A binder for this site on a DUF982 domain-containing protein from Alphaproteobacteria faces a chemically mixed surface. Acidic and basic side chains lie among aromatic and aliphatic ones, spread over helices, loops and a strand. Covering the nonpolar groups can strip water from their polar neighbours, which then need other partners.

The target sequence is: MIEVNWGETITLYAPKYKKIEHFRTIEKAQYWLRCKWPEMTAQRSEALLKTQLAMDCLIPVGEAKNAFITAAHAAGYSTRTAT

The starting design, an 80-residue minibinder, is: SNPIVEEVLAEAREYRRRLIREGAYEDEYGLYSKTFDKAVEVLKRHFPGKGIMELVRLARKLPNHLDAIQAELLAEAAAN

Predicted starting complex, target first:
């Protein structure tokens, strides 16, 4: 699958879930937003929009990345980034 | 309805069912990713002159259908 790489890995974690998930691409992040997200918030909707726009090359990848991180924080995740 | 779209969805469903049956995937995202690649493959058979990025864009217009297939089949597998 051809996927858009953020250039870094975003790790989501929350102690209550006892799971850590790593996101290197916009496509995986969008899948998680659509199918595995714990809350249907405004921030989730914004991240879905921004990831779609970035995959269509209409906005910078960094905007989609920031929207995803914002949605994760709103849903109660902690985030970590690594190159 | 569009017969090409129906064929893409039917083949993606059957392929994904086989992946689940055989355990030929690493995780849930891997199942989705392989199913998406199958959709692109079927589209290429119908549009051999289109480039890979155009085929991917066409396949991205099917996400609600692919998500529904995935949810149904994962629920089916969890019942076993």
């Amino acid at each position: 699958m051809i996927e858009v790489n953020w250039g870094e890995t975003i790790t989501l974690y929350a102690p209550k879930y006892k799971k850590i998930e790593h996101f290197r691409t916009i496509e995986k992040a969008q899948y998680w937003l659509r199918c595995k997200w714990p809350e249907m918030t405004a921030q989730r909707s914004e991240a879905l929009l921004k990831t779609q726009l970035a995959m269509d090359c209409l906005i910078p990848v960094g905007e989609a990345k920031n929207a995803f991180i914002t949605a994760a924080h709103a849903a109660g995740y902690s985030t970590r980034t690594a190159t | 309805s569009n017969p090409i779209v129906e064929e893409v969805l039917a083949e993606a469903r059957e392929y994904r069912r086989r992946l689940i049956r055989e355990g030929a995937y690493e995780d849930e995202y891997g199942l989705y990713s392989k199913t998406f690649d199958k959709a692109v493959e079927v589209l290429k058979r119908h549009f051999p002159g289109k480039g890979i990025m155009e085929l991917v864009r066409l396949a991205r217009k099917l996400p609600n259908h692919l998500d529904a297939i995935q949810a149904e089949l994962l629920a089916e597998a969890a019942a076993n």

This design has no reliably modelled binding position. All structures here, and every gain, loss or lack of change in binding, are estimated by computation rather than measured. Each candidate makes substitutions in the working design, the best binder up to that point, and is compared with it.

Candidate 1 changes arginine 16 to methionine in the binder's first helix and glutamate 28 to aspartate in its second. The pair is predicted to strengthen binding greatly. A defined complex now appears, in which Asp28 lies against target Lys36 and forms a salt bridge with it, while Met16 makes no consistent contact. The charge pair is a plausible anchor, but glutamate is also acidic, and neither substitution can be credited alone. Both enter the working design.

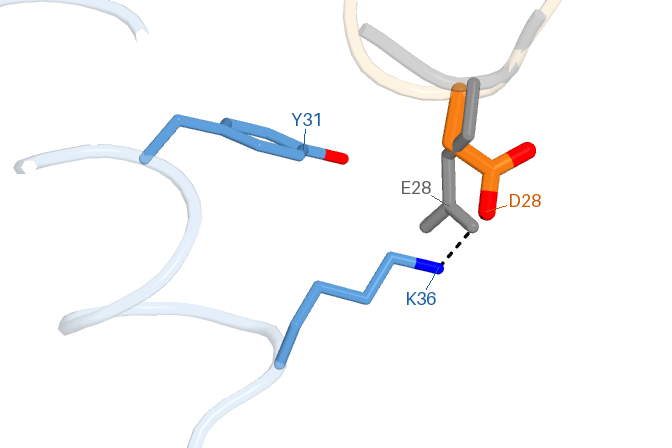
Glutamate 28 to aspartate beside target Tyr31 and Lys36, with the old side chain in gray, the new one in orange and target residues in blue. Each close-up shows one of several predicted models, with close polar atoms joined by dashes; the discussion ignores those that don't recur across predictions.

Candidate 2, tyrosine 32 to leucine with serine 33 to methionine, is expected to reduce affinity sharply. In the second helix, binder Tyr32 rests against target Tyr31 and hydrogen-bonds to target Arg34, while binder Ser33 touches target Met1. After the substitutions, the binder has no dependable placement. Leucine lacks both ring and hydroxyl, though the bulkier Met33 may share responsibility.

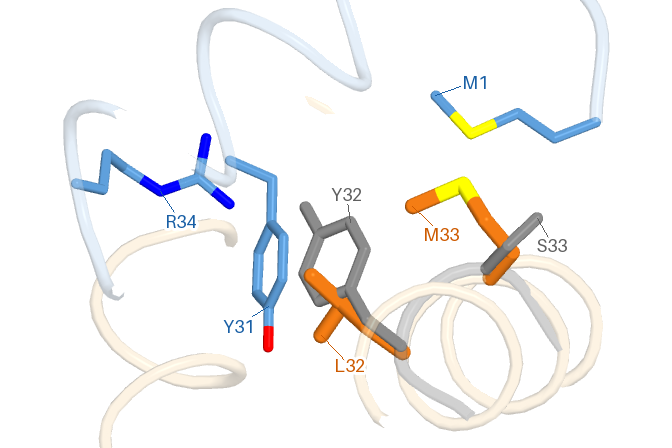
Tyrosine 32 to leucine and serine 33 to methionine, with target Met1, Tyr31 and Arg34.

Candidate 3 combines tyrosine 32 to valine with arginine 60 to histidine and is predicted to be strongly deleterious. The modelled complex again becomes uncertain. Binder Arg60, in the third helix, had formed a salt bridge with target Glu27 and a hydrogen bond to the backbone of target Met55. Histidine is shorter and mostly uncharged, and valine cannot replace tyrosine's hydrogen bond, so either could contribute.

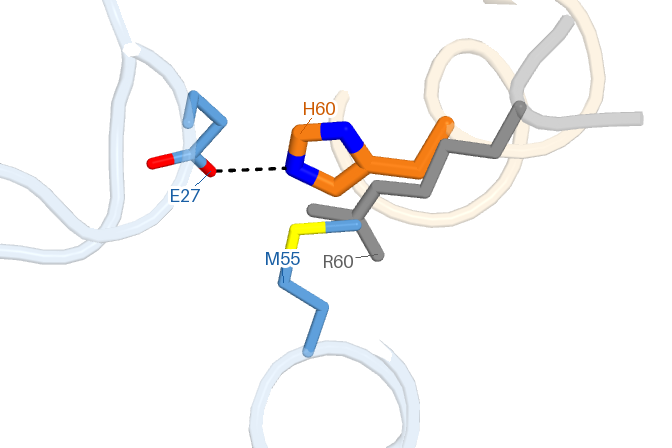
Arginine 60 to histidine, with target Glu27 and Met55.

In candidate 4, tyrosine 32 to isoleucine is predicted to weaken binding. Ile32 still contacts target Tyr31, but the hydrogen bond to target Arg34 disappears, as does binder Ser33's contact with target Met1. New packing by binder Asp28 and Arg60 does not compensate. This isolated substitution suggests that hydrophobic bulk alone is insufficient at position 32.

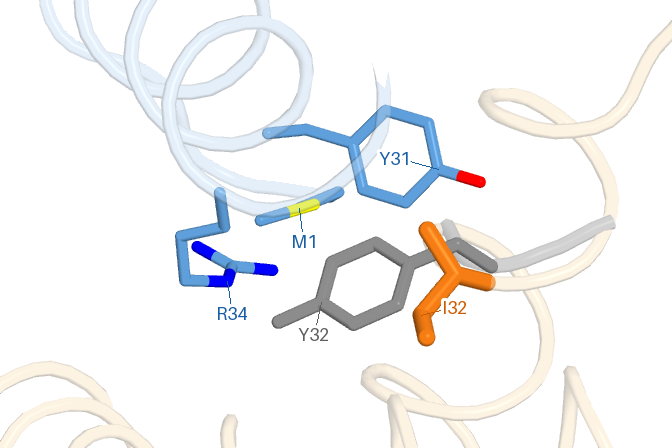
Tyrosine 32 to isoleucine, with target Met1, Tyr31 and Arg34.

Candidate 5, arginine 60 to lysine, is predicted to be neutral. Lysine keeps the salt bridge to target Glu27 and trades the backbone hydrogen bond for packing against target Glu27 and Met55, while binder Tyr32 gains contact with target Met1. Either long, positive side chain appears to serve. The working design retains arginine.

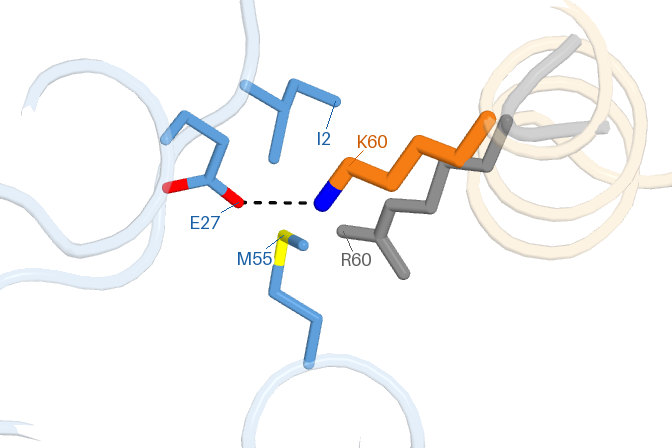
Arginine 60 to lysine, with target Ile2, Glu27 and Met55.

Candidate 6 changes valine 56 to asparagine and histidine 65 to aspartate, both in the third helix, and is expected to enhance affinity. Where valine only grazed target Ile2, asparagine fits against it and hydrogen-bonds to its backbone. Binder Tyr29 and Tyr32 gain contact with target Met1, although binder Ser33 loses it and binder Arg60 loses its bridge to target Glu27. Position 65 has no persistent contact before or after. Asn56 is the more visible explanation, since backbone groups in a loop are often free to pair with an amide, but its effect is not isolated. Both substitutions are carried forward.

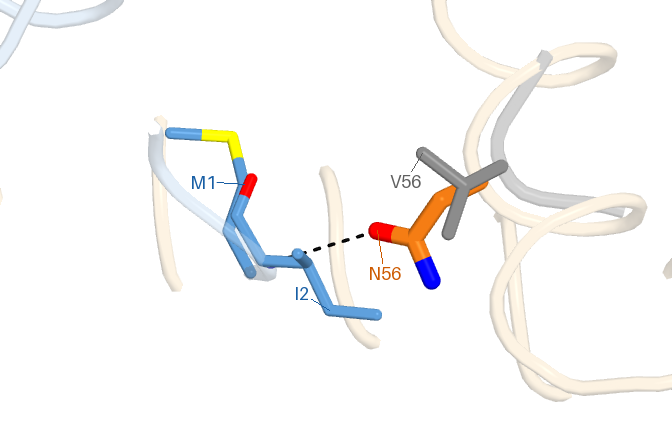
Valine 56 to asparagine, with target Met1 and Ile2.

With aspartate 28 to glutamate and asparagine 56 to isoleucine, candidate 7 is predicted to weaken binding substantially. Glu28 preserves the packing and salt bridge with target Lys36. Ile56 touches target Ile2 but cannot hydrogen-bond through its side chain, and binder Tyr29 loses both its contact with target Met1 and its bond to the backbone of target Lys28. Binder Arg60 regains target Glu27, and binder Asp27 no longer sits close to the like-charged target Glu21, yet these changes do not offset the losses. Backbone hydrogen bonds may matter more here.

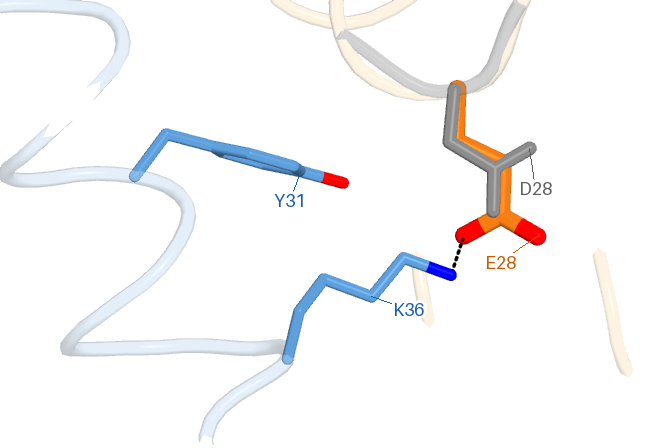
Aspartate 28 to glutamate, with target Tyr31 and Lys36.

Candidate 8 pairs tyrosine 29 to phenylalanine with methionine 53 to glutamate and is expected to reduce affinity. Binder Tyr29, in the second helix, nestles among target Met1, Glu27, Lys28 and Tyr31, hydrogen-bonding to target Glu3 and the backbone of target Lys28. Phenylalanine keeps the packing but loses these bonds. In the third helix, Glu53 only brushes the target Ile2 that methionine had covered. Both the missing hydroxyl and the charge beside a nonpolar group are plausible costs.

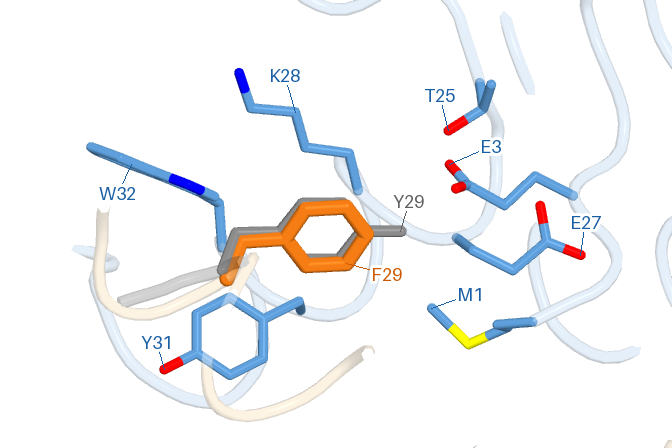
Tyrosine 29 to phenylalanine, with target residues including Met1, Glu3, Glu27, Lys28 and Tyr31.

Aspartate 28 to glutamine, alone in candidate 9, is predicted to be deleterious. Glutamine still lies against target Lys36, but an ordinary hydrogen bond replaces the salt bridge. With no other contact changing, the negative charge appears valuable, although glutamine's extra length may also count.

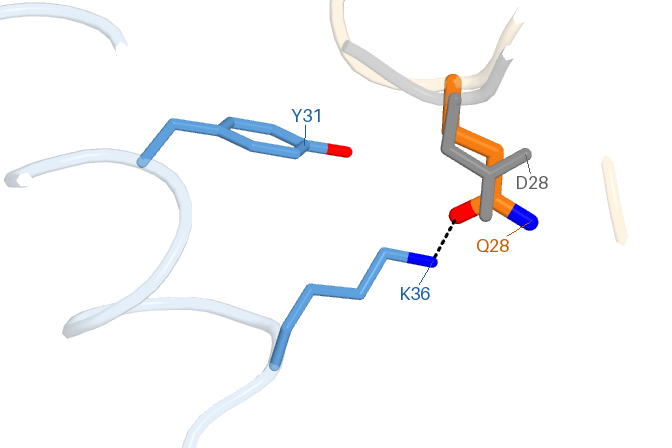
Aspartate 28 to glutamine, with target Tyr31 and Lys36.

Candidate 10 makes tyrosine 29 to histidine and aspartate 37 to tryptophan, for a large predicted loss of affinity. No trustworthy binding position remains. Binder Asp37, in the second helix, had touched target Met1 and hydrogen-bonded to its backbone. Tryptophan may crowd that spot, while histidine may be too short to reproduce Tyr29's network. The two effects cannot be separated.

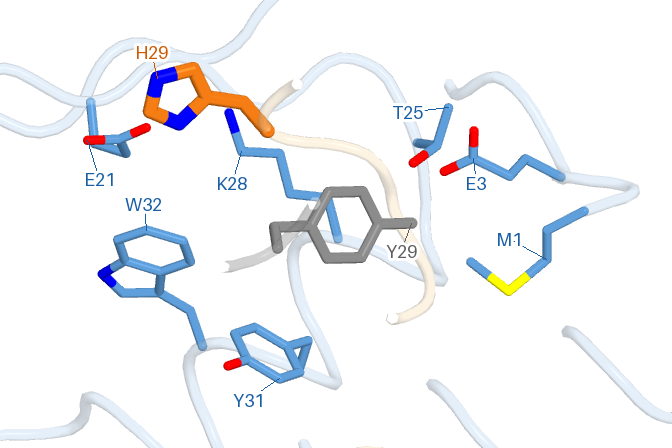
Tyrosine 29 to histidine, laid onto the earlier design's pose, with target residues including Met1, Glu3, Lys28 and Tyr31.

Candidate 11, aspartate 67 to glutamate in the third helix, is predicted to weaken binding. Like aspartate, glutamate forms a salt bridge with target Arg34 and touches target Cys35, and it adds packing against that arginine. Elsewhere, binder Tyr29 loses contact with target Met1. The local contacts do not explain the decline, though the longer side chain might shift the binder.

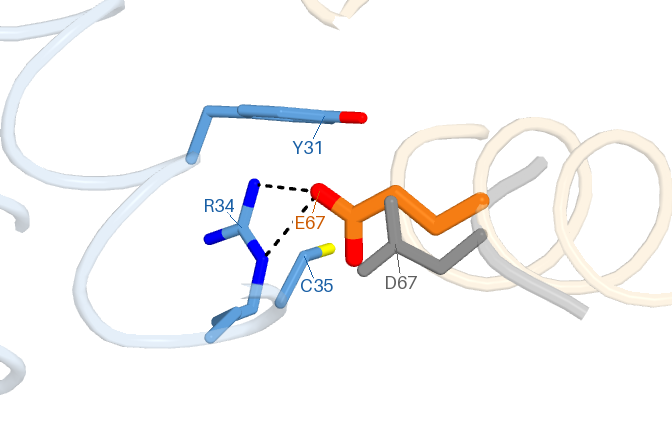
Aspartate 67 to glutamate, with target Tyr31, Arg34 and Cys35.

In candidate 12, tyrosine 32 to glutamine and asparagine 56 to methionine are expected to reduce affinity markedly. Gln32 keeps the contact with target Tyr31 and the bond to target Arg34, but loses target Met1. Met56 touches target Ile2 without bonding to its backbone. Binder Tyr29 also loses target Met1 and its bond to the target Lys28 backbone, and binder Met53 loses target Ile2. The grip on the target's N-terminus seems to loosen as a whole, even with the Arg34 bond intact.

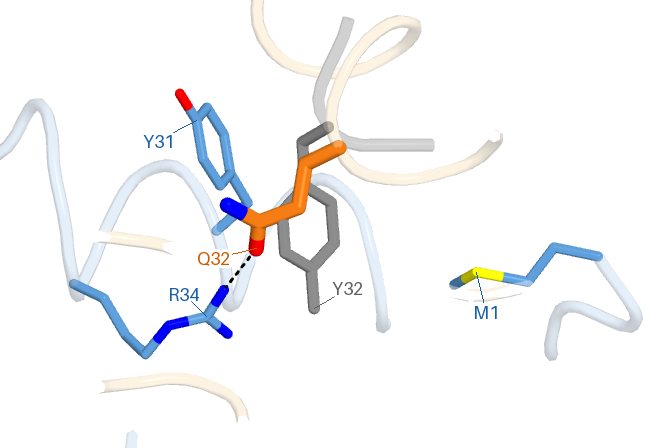
Tyrosine 32 to glutamine, with target Met1, Tyr31 and Arg34.

Candidate 13, proline 63 to alanine, is predicted to be beneficial. Both residues make only glancing contact with target Arg34, so the contacts offer no explanation. Position 63 lies in the third helix, and alanine restores the backbone NH that proline lacks, possibly steadying the helix that carries binder Arg60 and Asp67. Ala63 joins the working design.

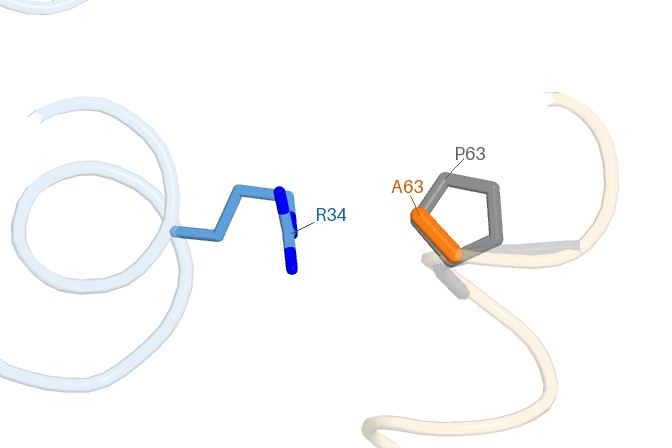
Proline 63 to alanine, with target Arg34.

Candidate 14 introduces aspartate 37 to proline and aspartate 67 to asparagine and is predicted to weaken binding. Pro37 touches target Met1 but gives up the bond to its backbone, and may strain the second helix. Asn67 contacts target Tyr31 and Cys35, but offers target Arg34 a hydrogen bond in place of a salt bridge. Despite new packing by binder Ser33 and Arg57, binder Tyr29 loses target Met1, and binder Ile52 and Met53 lose target Ile2. Either substitution could be responsible.

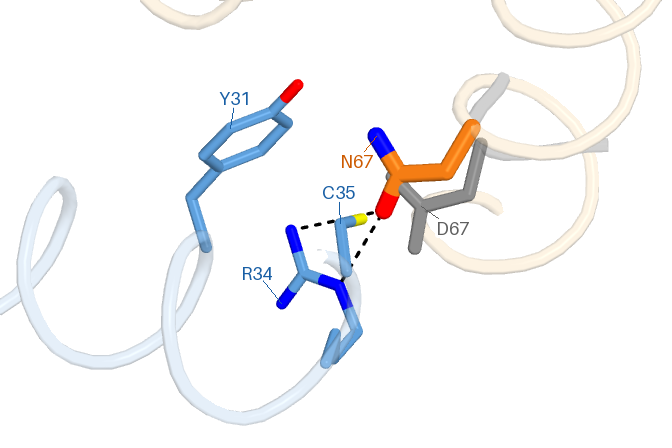
Aspartate 67 to asparagine, with target Tyr31, Arg34 and Cys35.

For candidate 15, aspartate 28 to glutamate with alanine 63 to isoleucine, affinity is expected to fall. Glu28 keeps the salt bridge to target Lys36 but no longer packs against it. Ile63 makes fuller contact with target Arg34 than alanine did, yet binder Tyr32 loses its bond to that arginine, and binder Asn56 loses its bond to the target Ile2 backbone. The added bulk at either position may disturb these polar pairings.

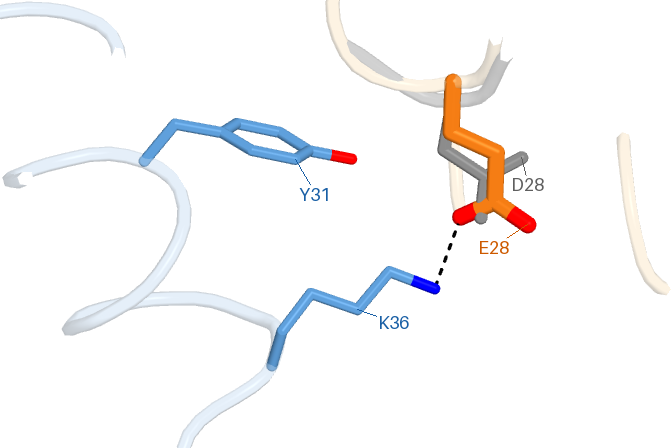
Aspartate 28 to glutamate, with target Tyr31 and Lys36.

Candidate 16, glutamine 70 to methionine in the third helix, is predicted to be deleterious. Glutamine hydrogen-bonds to target Tyr31, whereas the similarly sized methionine scarcely reaches it. A polar partner for that tyrosine is apparently lost with little packing in return.

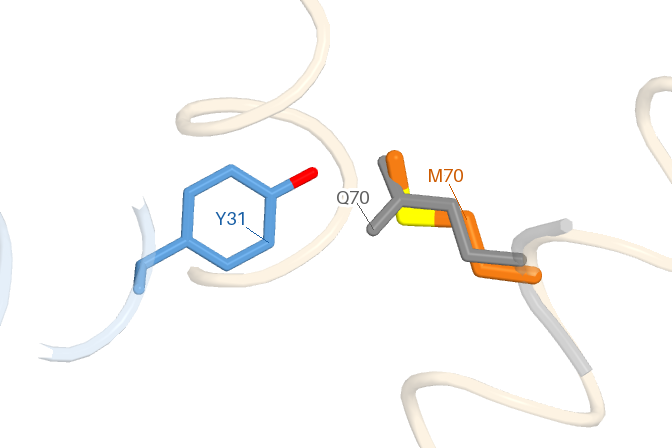
Glutamine 70 to methionine, with target Tyr31.

The best design overall is candidate 13, which has a confidently modelled interface and is predicted to bind far more strongly than the starting design. It carries arginine 16 to methionine, glutamate 28 to aspartate, valine 56 to asparagine, proline 63 to alanine and histidine 65 to aspartate.

Its sequence is: SNPIVEEVLAEAREYMRRLIREGAYEDDYGLYSKTFDKAVEVLKRHFPGKGIMELNRLARKLANDLDAIQAELLAEAAAN

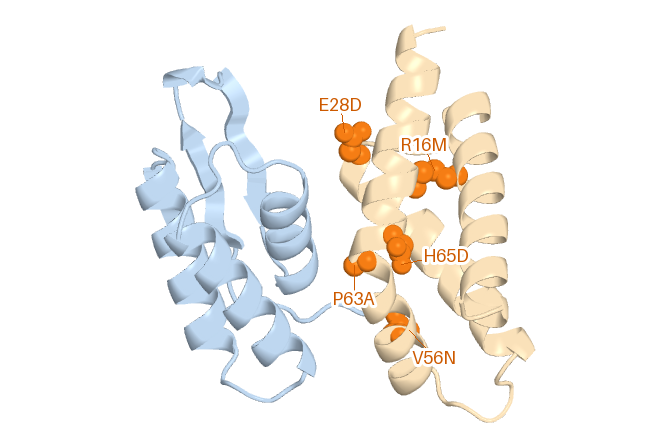
The final complex, with the target in pale blue, the binder in pale orange and side chains that differ from the start as orange spheres.

For this target, the predictions favor an interface built on the binder's second and third helices, with side chains that combine packing and hydrogen bonding. Tyrosines at binder positions 29 and 32 lie against target Met1 and Tyr31, the first bonding to target Glu3 and the Lys28 backbone, the second to target Arg34. The target's N-terminus takes nonpolar contacts from binder Phe36, Ile52 and Met53, and backbone hydrogen bonds from binder Asp37 and Asn56. Binder Gln70 supplies a polar partner for target Tyr31.

Around these, the predictions favor aspartates at binder positions 28 and 67, facing target Lys36 and Arg34, and a long positive residue at 60, where the final arginine pairs with target Asp56 and bonds to the target Met55 backbone. Alanine is preferred to proline at 63. The changes to avoid are replacing hydrogen-bonding side chains with purely nonpolar ones, and neutralizing or lengthening the short acids. Single substitutions support this at positions 32 and 70, for charge at 28 and for length at 67, while the evidence at 29, 37, 53 and 56 comes from paired substitutions and is less certain.